Client: An arginine on a loop of my target, an NADH-dependent flavin reductase, meets a proline, a glutamate and a glutamine from my 93-residue minibinder.

The target sequence is: MIDPREFRNTLGRFASGITIVSTVQEGEVHGMTANGFVSVSLDPPLVLVSIDHKTRMHQILPQTKTYGISILMHDQQQVSQHFAGRPQESTPEFFWHNDIPLIQDSLAYIVCDVVDEHPAGDHTLYIGRVNWISYREEEPLIFYGGKYRSLTKLEV

The starting binder is: MKKTTLNIEFEGKKYELKIKIKKITKNTYDVRGLATDEDGEKYPAQLKVAKNGEVSPNADVEGFYEDEEEERVQKMLLEKLAEEGKKYVKEQQ

In silico complex, binder last:
């Protein structure tokens, strides 16, 4: 039997960027902080997000069938905290690409159509076909060991 | 709007939790909290309470595994917010 706390700690050894997955339903933006993001294919261009069945996003994505992914920049910890249930003094700003909301001033953007859904235990894997991308040459916000981090260059 | 302050001891640490409760729709109340520990660290939290007492979270997260101590503190704060929110909603009937 794998202890859930130990499993989460083990997973936390895998450093990651941080994304906000966002969509709009009936004029309301829904966003969530997520690390369960994977690049899947170059041709066709596919990505994957793993979404817990308990989330509102899991109820919404099958209906909206489109979403944005904002890869957060090093100075966007407050954005991550906001969408993770930790209210901040300011509210994140959005910009829009073809009616898809994205987080202003992020490091990179990916806009997707949901093309497949695969139940996997208590999550569903949503396969997204990418139809638009944009990025900046800046540094990402990093998450490691349950904490926000920044990059440090390796000495050579 | 209701404002309340609680002094809490949790896992050997003391917190001052300031709570604000505000009606945001006919049937829904917003409950926000800001806790400050002995070292001055801030811990914000928020949830919603319905007129019928049902508590709902204000956020979704996925694959985002926070530090265990921080998660326990967050859970404790949300329990306090739920208690105060339900109490206030009941008093409004």
């Amino acid at each position: 039997m794998i202890d859930p706390r130990e499993f989460r700690n083990t997973l936390g050894r895998f450093a990651s960027g941080i994304t906000i997955v966002s969509t709009v339903q009936e004029g309301e933006v829904h966003g969530m902080t997520a690390n369960g993001f994977v690049s899947v294919s170059l041709d066709p261009p596919l990505v994957l997000v793993s979404i817990d069945h308990k989330t509102r996003m899991h109820q919404i994505l099958p209906q909206t069938k489109t979403y944005g992914i904002s890869i957060l920049m090093h100075d966007q910890q407050q954005v991550s905290q906001h969408f993770a249930g930790r209210p901040q003094e300011s509210t994140p700003e959005f910009f829009w690409h073809n009616d898809i909301p994205l987080i202003q001033d992020s490091l990179a953007y990916i806009v997707c159509d949901v093309v497949d859904e695969h139940p996997a235990g208590d999550h569903t894997l949503y396969i997204g076909r990418v139809n638009w991308i944009s990025y900046r040459e800046e540094e990402p916000l990093i998450f490691y060991g349950g904490k926000y981090r920044s990059l440090t260059k390796l000495e050579v | 709007m209701k404002k309340t302050t609680l002094n809490i001891e949790f896992e050997g640490k003391k917190y001052e939790l300031k709570i604000k409760i505000k009606k945001i729709t006919k049937n829904t109340y917003d409950v926000r909290g800001l806790a400050t520990d002995e070292d001055g660290e801030k811990y914000p939290a928020q949830l919603k309470v319905a007129k019928n007492g049902e508590v709902s979270p204000n956020a979704d997260v996925e694959g985002f595994y926070e530090d265990e101590e921080e998660e326990r503190v967050q859970k404790m704060l949300l329990e306090k917010l739920a208690e105060e929110g339900k109490k206030y909603v009941k008093e409004q009937q």

Consultant: That is the target's Arg86, in a site that also includes Arg5, Arg8, Arg56 and several hydrophobic residues. All structures and outcomes here are computed estimates that only experiments could confirm. Each mutant is compared with the baseline, the best design so far.

Client: What does Ala59Tyr/Glu66Lys/Glu68Leu do to the binder?

Consultant: Predicted binding is reduced, with no reliable pose. Originally, binder Ala59 rests on target Ala84, while binder Glu66 and Glu68 form salt bridges with target Arg86 and Arg5. Removing both acids and adding a positive charge may suit those arginines poorly.

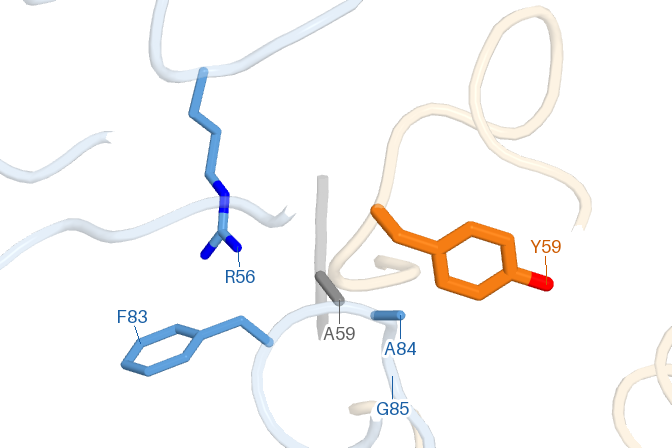
Ala59Tyr overlaid on the earlier pose, with the old side chain gray, the new one orange, and target Arg56, Phe83, Ala84 and Gly85 blue. Dashes in these pictures mark polar contacts in a single prediction; the text goes by what most predictions agree on, which may be fewer bonds.

Client: And Asn58Ala, in a loop?

Consultant: Predicted binding is improved, making this the baseline. Neither side chain steadily touches the target, so the effect is probably indirect. Elsewhere, binder Asp67 gains a salt bridge with target Lys147, and binder Phe64 loses contact with target Ala84.

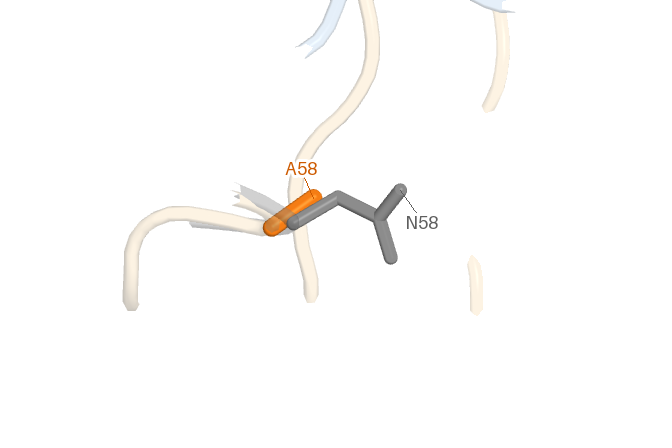
Asn58Ala, with no target residue near enough to draw.

Client: How about Gln46Phe/Ala59Ile/Glu62Ser?

Consultant: The calculation strongly disfavors it and cannot place the binder confidently. In the baseline, binder Gln46 and Ala59 touch target Pro87 and Ala84, while binder Glu62 hydrogen-bonds to target Thr33, Asn35, Asp52 and His123. The loss cannot be pinned on one swap.

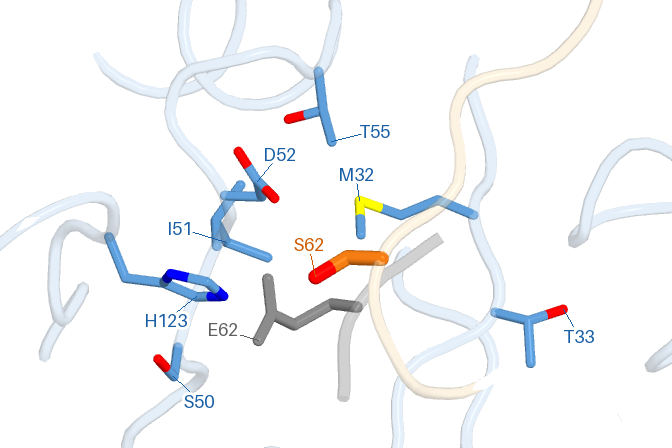
Glu62Ser near target Thr33, Asp52 and His123.

Client: What happens with Arg32Leu/Pro44Ala/Glu62Ile?

Consultant: The modelled interaction gets much weaker, and the pose is uncertain. Binder Arg32 and Pro44 normally lie against target Pro87, with Pro44 also meeting target Arg86. Disturbing that packing could matter, as could putting branched isoleucine in the binder's loop.

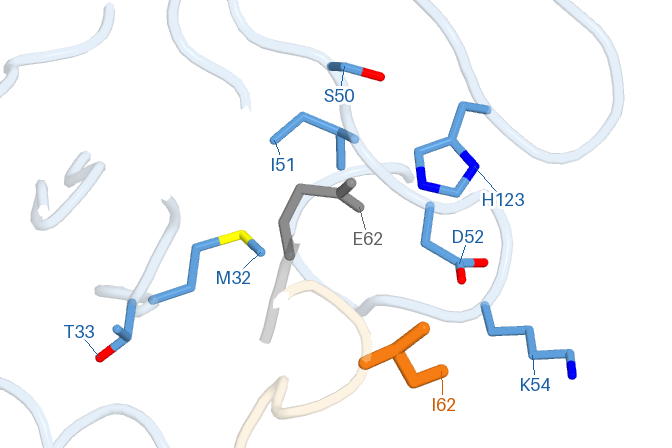
Glu62Ile overlaid on the earlier pose, near target Met32, Asp52 and His123.

Client: And Arg32Lys alone?

Consultant: Predicted binding is essentially unchanged. The lysine leans on target Pro87 as the arginine does, suggesting either long side chain serves. The baseline keeps arginine.

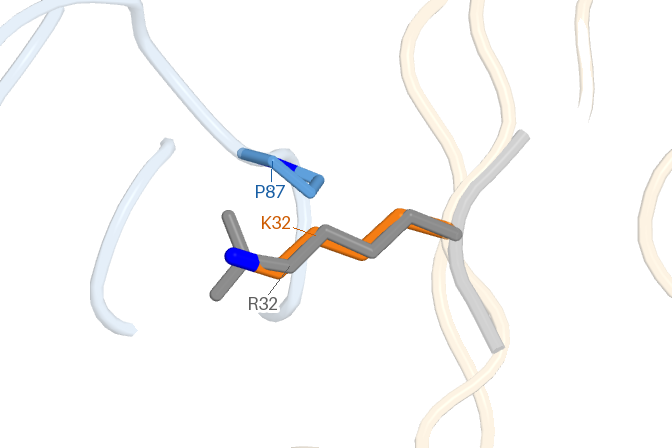
Arg32Lys beside target Pro87.

Client: What about Pro44Gln/Asp60His/Glu70His?

Consultant: It is computed to be highly unfavorable, without a dependable pose. Besides Pro44, the binder gives up Asp60, which hydrogen-bonds to the backbone of target Arg56 and Met57, and Glu70, which only grazes target Gly146 and Lys147. Histidine may fit poorly where the small aspartate accepts those bonds.

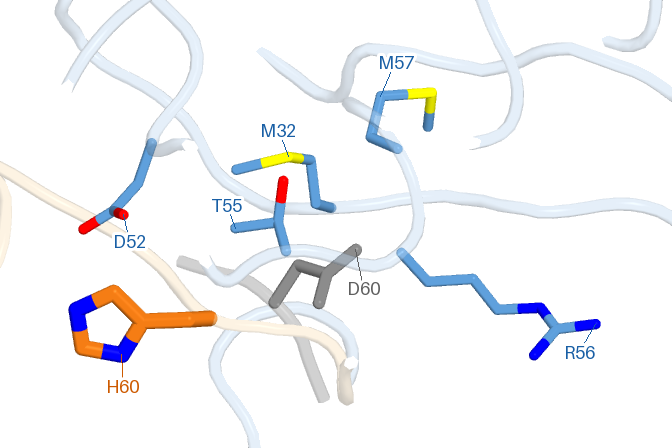
Asp60His near target Thr55, Arg56 and Met57.

Client: How does Gln46Leu/Asp67Met/Glu71Phe fare?

Consultant: Predicted binding is greatly reduced, and no convincing pose emerges. Binder Asp67 and Glu71 pair with target Lys147 and Arg8 in the baseline, and hydrophobic replacements cannot make those salt bridges. The swap beside target Pro87 may contribute too.

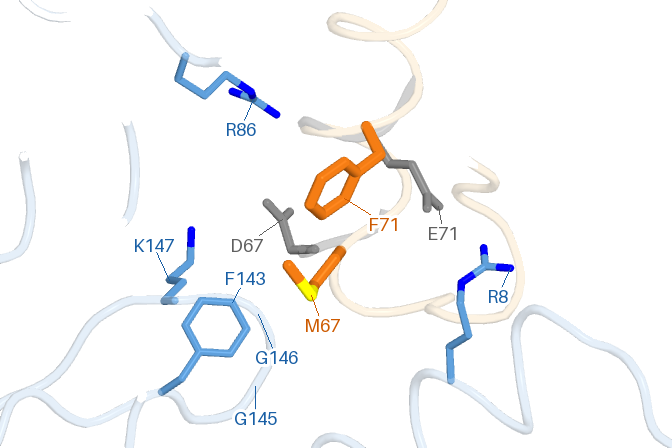
Asp67Met and Glu71Phe overlaid on the earlier pose, near target Arg8, Phe143 and Lys147.

Client: And Glu66Ser/Asp67Ser/Glu70Gln?

Consultant: The modelled interaction gets far weaker, leaving the placement in doubt. These side chains are polar but uncharged, so they cannot supply the baseline's salt bridges to target Arg86 and Lys147. Polarity alone may be insufficient here.

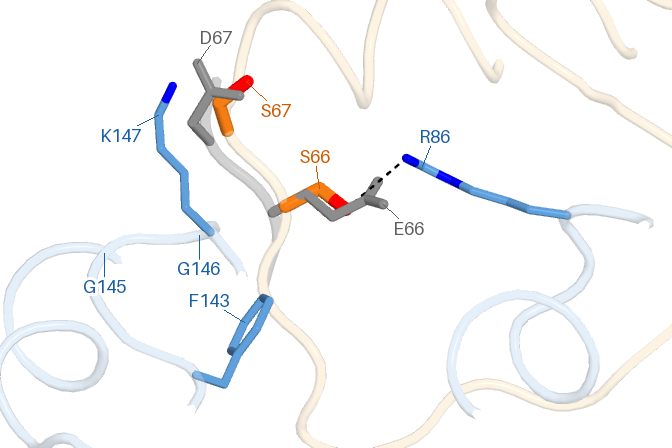
Glu66Ser and Asp67Ser near target Arg86 and Lys147.

Client: What of Gln46Ile/Glu62Ile/Gln74Leu?

Consultant: This is heavily disfavored by the calculation, with no trustworthy pose. Binder Gln74, on the helix, normally hydrogen-bonds to target Arg86, which leucine's side chain cannot do. The residues facing target Pro87 and His123 also turn hydrophobic, so the cause is unresolved.

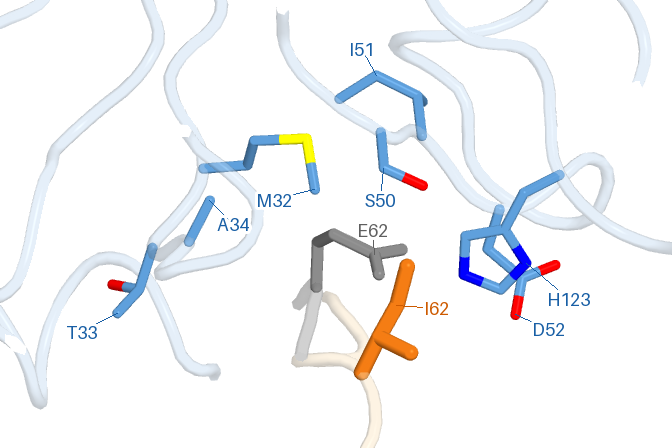
Glu62Ile overlaid on the earlier pose, near target Thr33, Ser50 and His123.

Client: What does Phe64Ser do?

Consultant: Predicted binding is reduced. The binder's loop phenylalanine nestles against target Ile18, Thr33, Phe143 and Tyr148, whereas serine merely brushes target Arg8. Binder Glu62 also loses its backbone bonds to target Thr33 and Asn35. The ring probably anchors the loop on this largely hydrophobic patch.

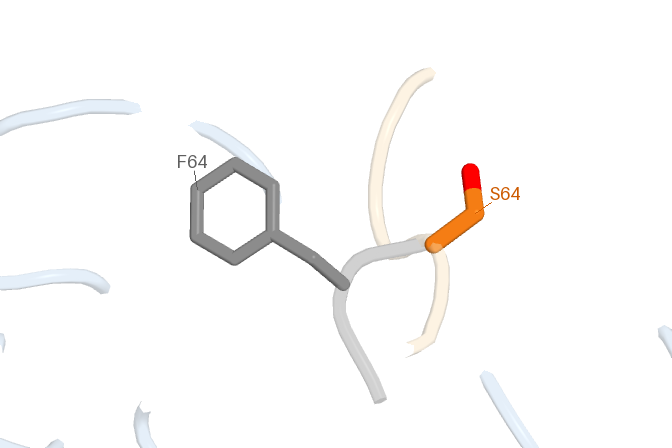
Phe64Ser, with the old binder overlaid on the new pose and no target residue near enough to draw.

Client: And Glu68Ala, on the helix?

Consultant: The calculation is about neutral on it. Alanine still touches target Arg5, and binder Phe64 regains target Ala84. Glu68 has no salt bridge in this baseline, which may explain why its charge is dispensable. The swap is not kept.

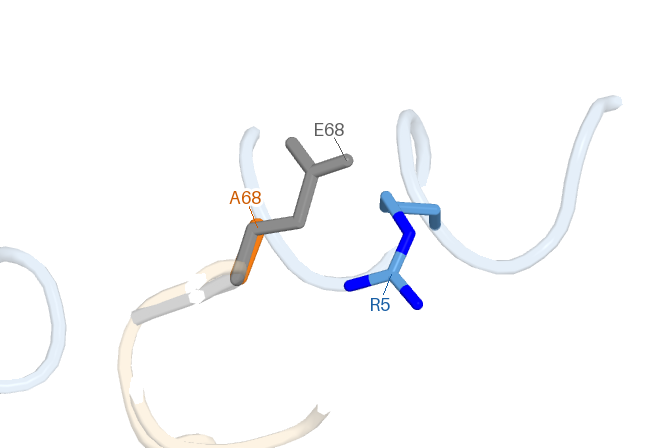
Glu68Ala beside target Arg5.

Client: How about Glu62Gly?

Consultant: Predicted binding is roughly unchanged, so the baseline stands. The glutamate's hydrogen bonds give way to faint contact with target Met32 and Asp52. Binder Asp67 trades its bridge to target Lys147 for a backbone bond with target Gly146. Relieving repulsion from target Asp52 may offset the losses. Removing this glutamate therefore seems insufficient to explain the earlier triple mutants.

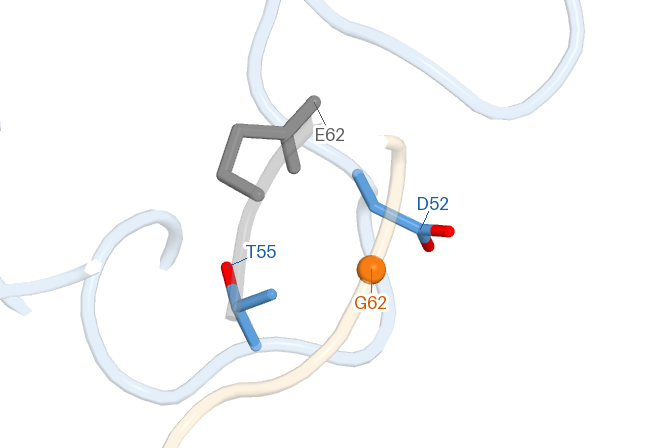
Glu62Gly, with the old binder overlaid on the new pose, near target Asp52 and Thr55.

Client: And Ala45Trp, in a strand?

Consultant: The modelled interaction gets much weaker, with no settled pose. The alanine just skims target Gly85 and Pro87. Tryptophan may crowd that loop or disturb the binder's own fold.

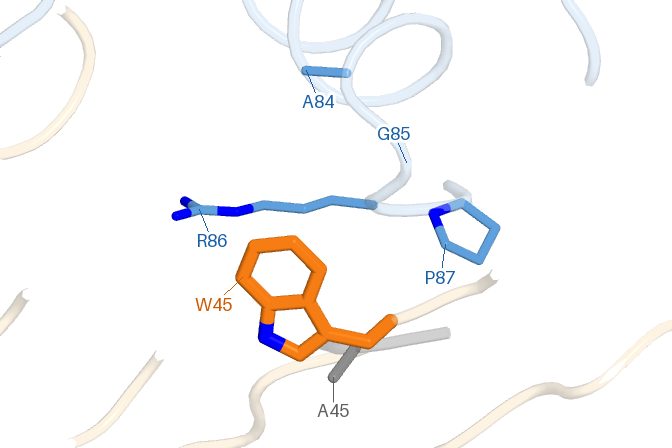
Ala45Trp near target Gly85, Arg86 and Pro87.

Client: What about Ala59His?

Consultant: Predicted binding stays about level. Where alanine touches target Ala84, histidine lies against target His82 and Phe83 and hydrogen-bonds to the former's backbone. Binder Gln46 also gains a backbone bond to target Gly85. The contacts don't explain the lack of benefit, and the baseline keeps alanine.

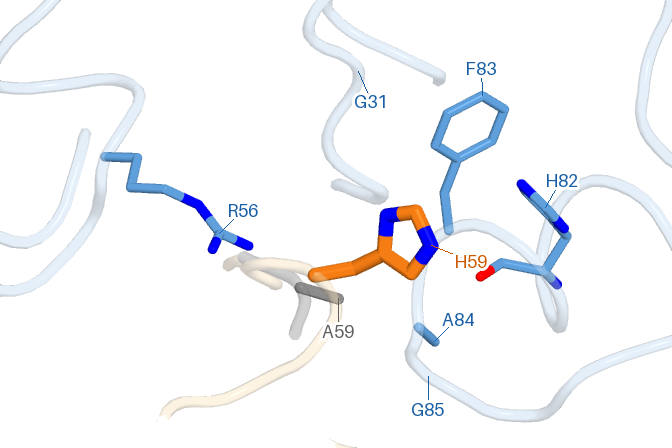
Ala59His near target His82, Phe83 and Ala84.

Client: And Glu71Asp?

Consultant: It is computed to be unfavorable. The helix glutamate forms a salt bridge with target Arg8, but aspartate makes no lasting contact, probably because it is one carbon shorter. A new bridge from binder Asp60 to target Arg56 apparently fails to compensate.

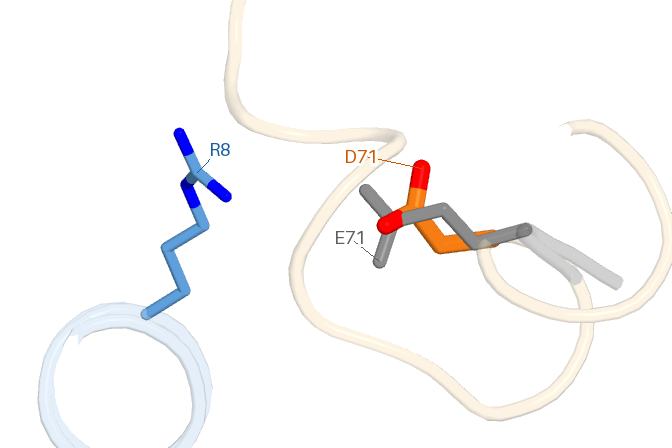
Glu71Asp with target Arg8.

Client: What does Lys48Phe do, in a strand?

Consultant: Predicted binding is greatly improved, and this becomes the baseline. The lysine sits near the like charge of target Arg56, whereas phenylalanine packs against both that arginine and target His30. Replacing repulsion with an aromatic face plausibly explains the gain.

The pose also shifts. Binder Ile24 meets target Glu28, and binder Thr25 and Lys26 meet target Glu26, while binder Asp60 loses contacts with target Met32, Thr55 and Arg56.

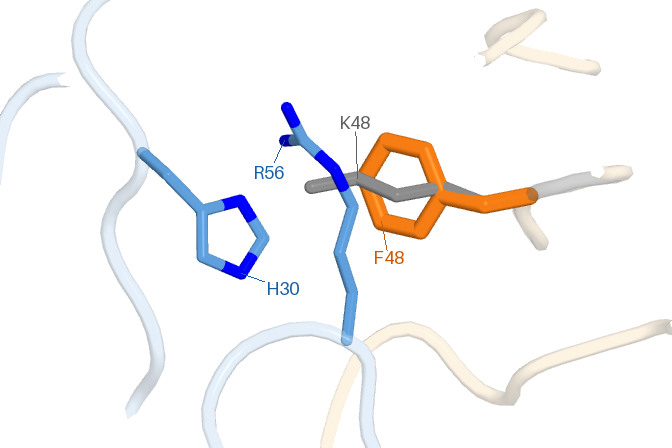
Lys48Phe, with the old binder overlaid on the new pose, beside target His30 and Arg56.

Client: How does Glu62Asp fare?

Consultant: The modelled interaction is much the same. In the shifted pose, binder Glu62 makes a backbone hydrogen bond to target Arg8, and aspartate forms a salt bridge there instead. The exchange seems even, so the baseline stays.

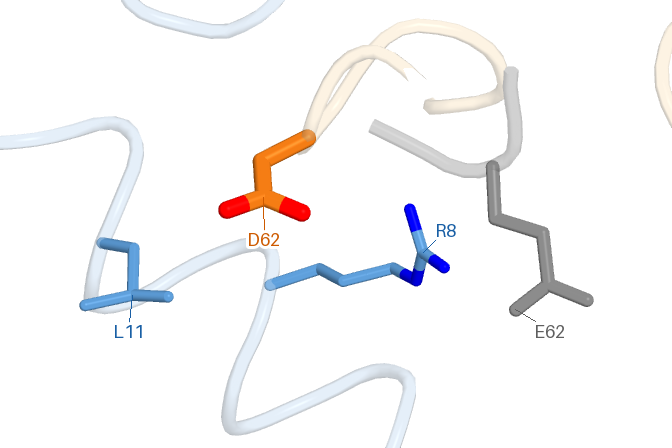
Glu62Asp, with the old binder overlaid on the new pose, near target Arg8 and Leu11.

Client: And Arg32Gln/Pro57Leu/Glu62Asp?

Consultant: The calculation favors it, giving a new baseline. Binder Gln32 retains contact with target Pro87, and binder Asp62 bridges to target Arg8. Binder Pro57 rests on target Lys54 and Thr55, whereas leucine keeps the Lys54 contact and forms backbone hydrogen bonds with target Lys54 and Arg56. Binder Ser56 loses its bond to target Gln59.

Leucine has the backbone NH that proline lacks, which may help. Glu62Asp alone is neutral, but neither other swap is isolated, so the credit belongs to the combination.

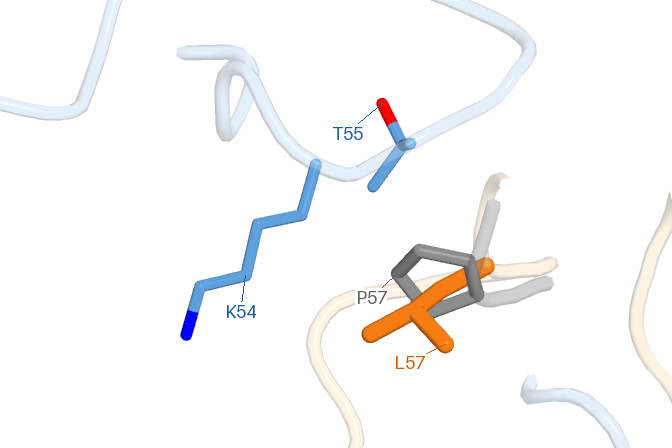
Pro57Leu beside target Lys54 and Thr55.

Client: Which design comes out best overall?

Consultant: That one, carrying Arg32Gln/Lys48Phe/Pro57Leu/Asn58Ala/Glu62Asp. Its predicted binding is greatly improved over the start, and its interface is modelled confidently.

Its sequence is: MKKTTLNIEFEGKKYELKIKIKKITKNTYDVQGLATDEDGEKYPAQLFVAKNGEVSLAADVDGFYEDEEEERVQKMLLEKLAEEGKKYVKEQQ

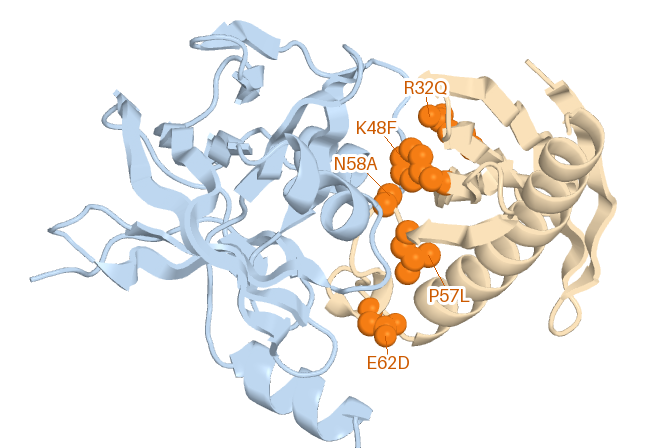
The whole final complex, with the target pale blue, the binder pale orange and side chains that differ from the start as orange spheres.

Client: So what does this target want from a binder?

Consultant: The predictions favor two aromatic anchors. Binder Phe48 lies against target His30 and Arg56, and binder Phe64 finishes against target Thr33, Ala34, Ala84 and Phe143.

They also favor acids that reach the target's arginines. The clearest case is binder Glu71, which finally bridges to target Arg5 and Arg8. Binder Asp62, Glu68 and Glu70 pair with target Arg8, Arg5 and Arg86 respectively, though positions 62 and 68 tolerate change in the earlier pose.

Binder Gln32, Pro44 and Gln46 cover target Pro87, and backbone bonds from binder positions 46 and 57 reach target Gly85, Lys54 and Arg56. Alanine is preferred to asparagine at binder position 58.

On these predictions, avoid lysine at binder position 48, tryptophan at 45, serine at 64, a shortened acid at 71, and stripping several acids at once from the face that meets the target's positive charges.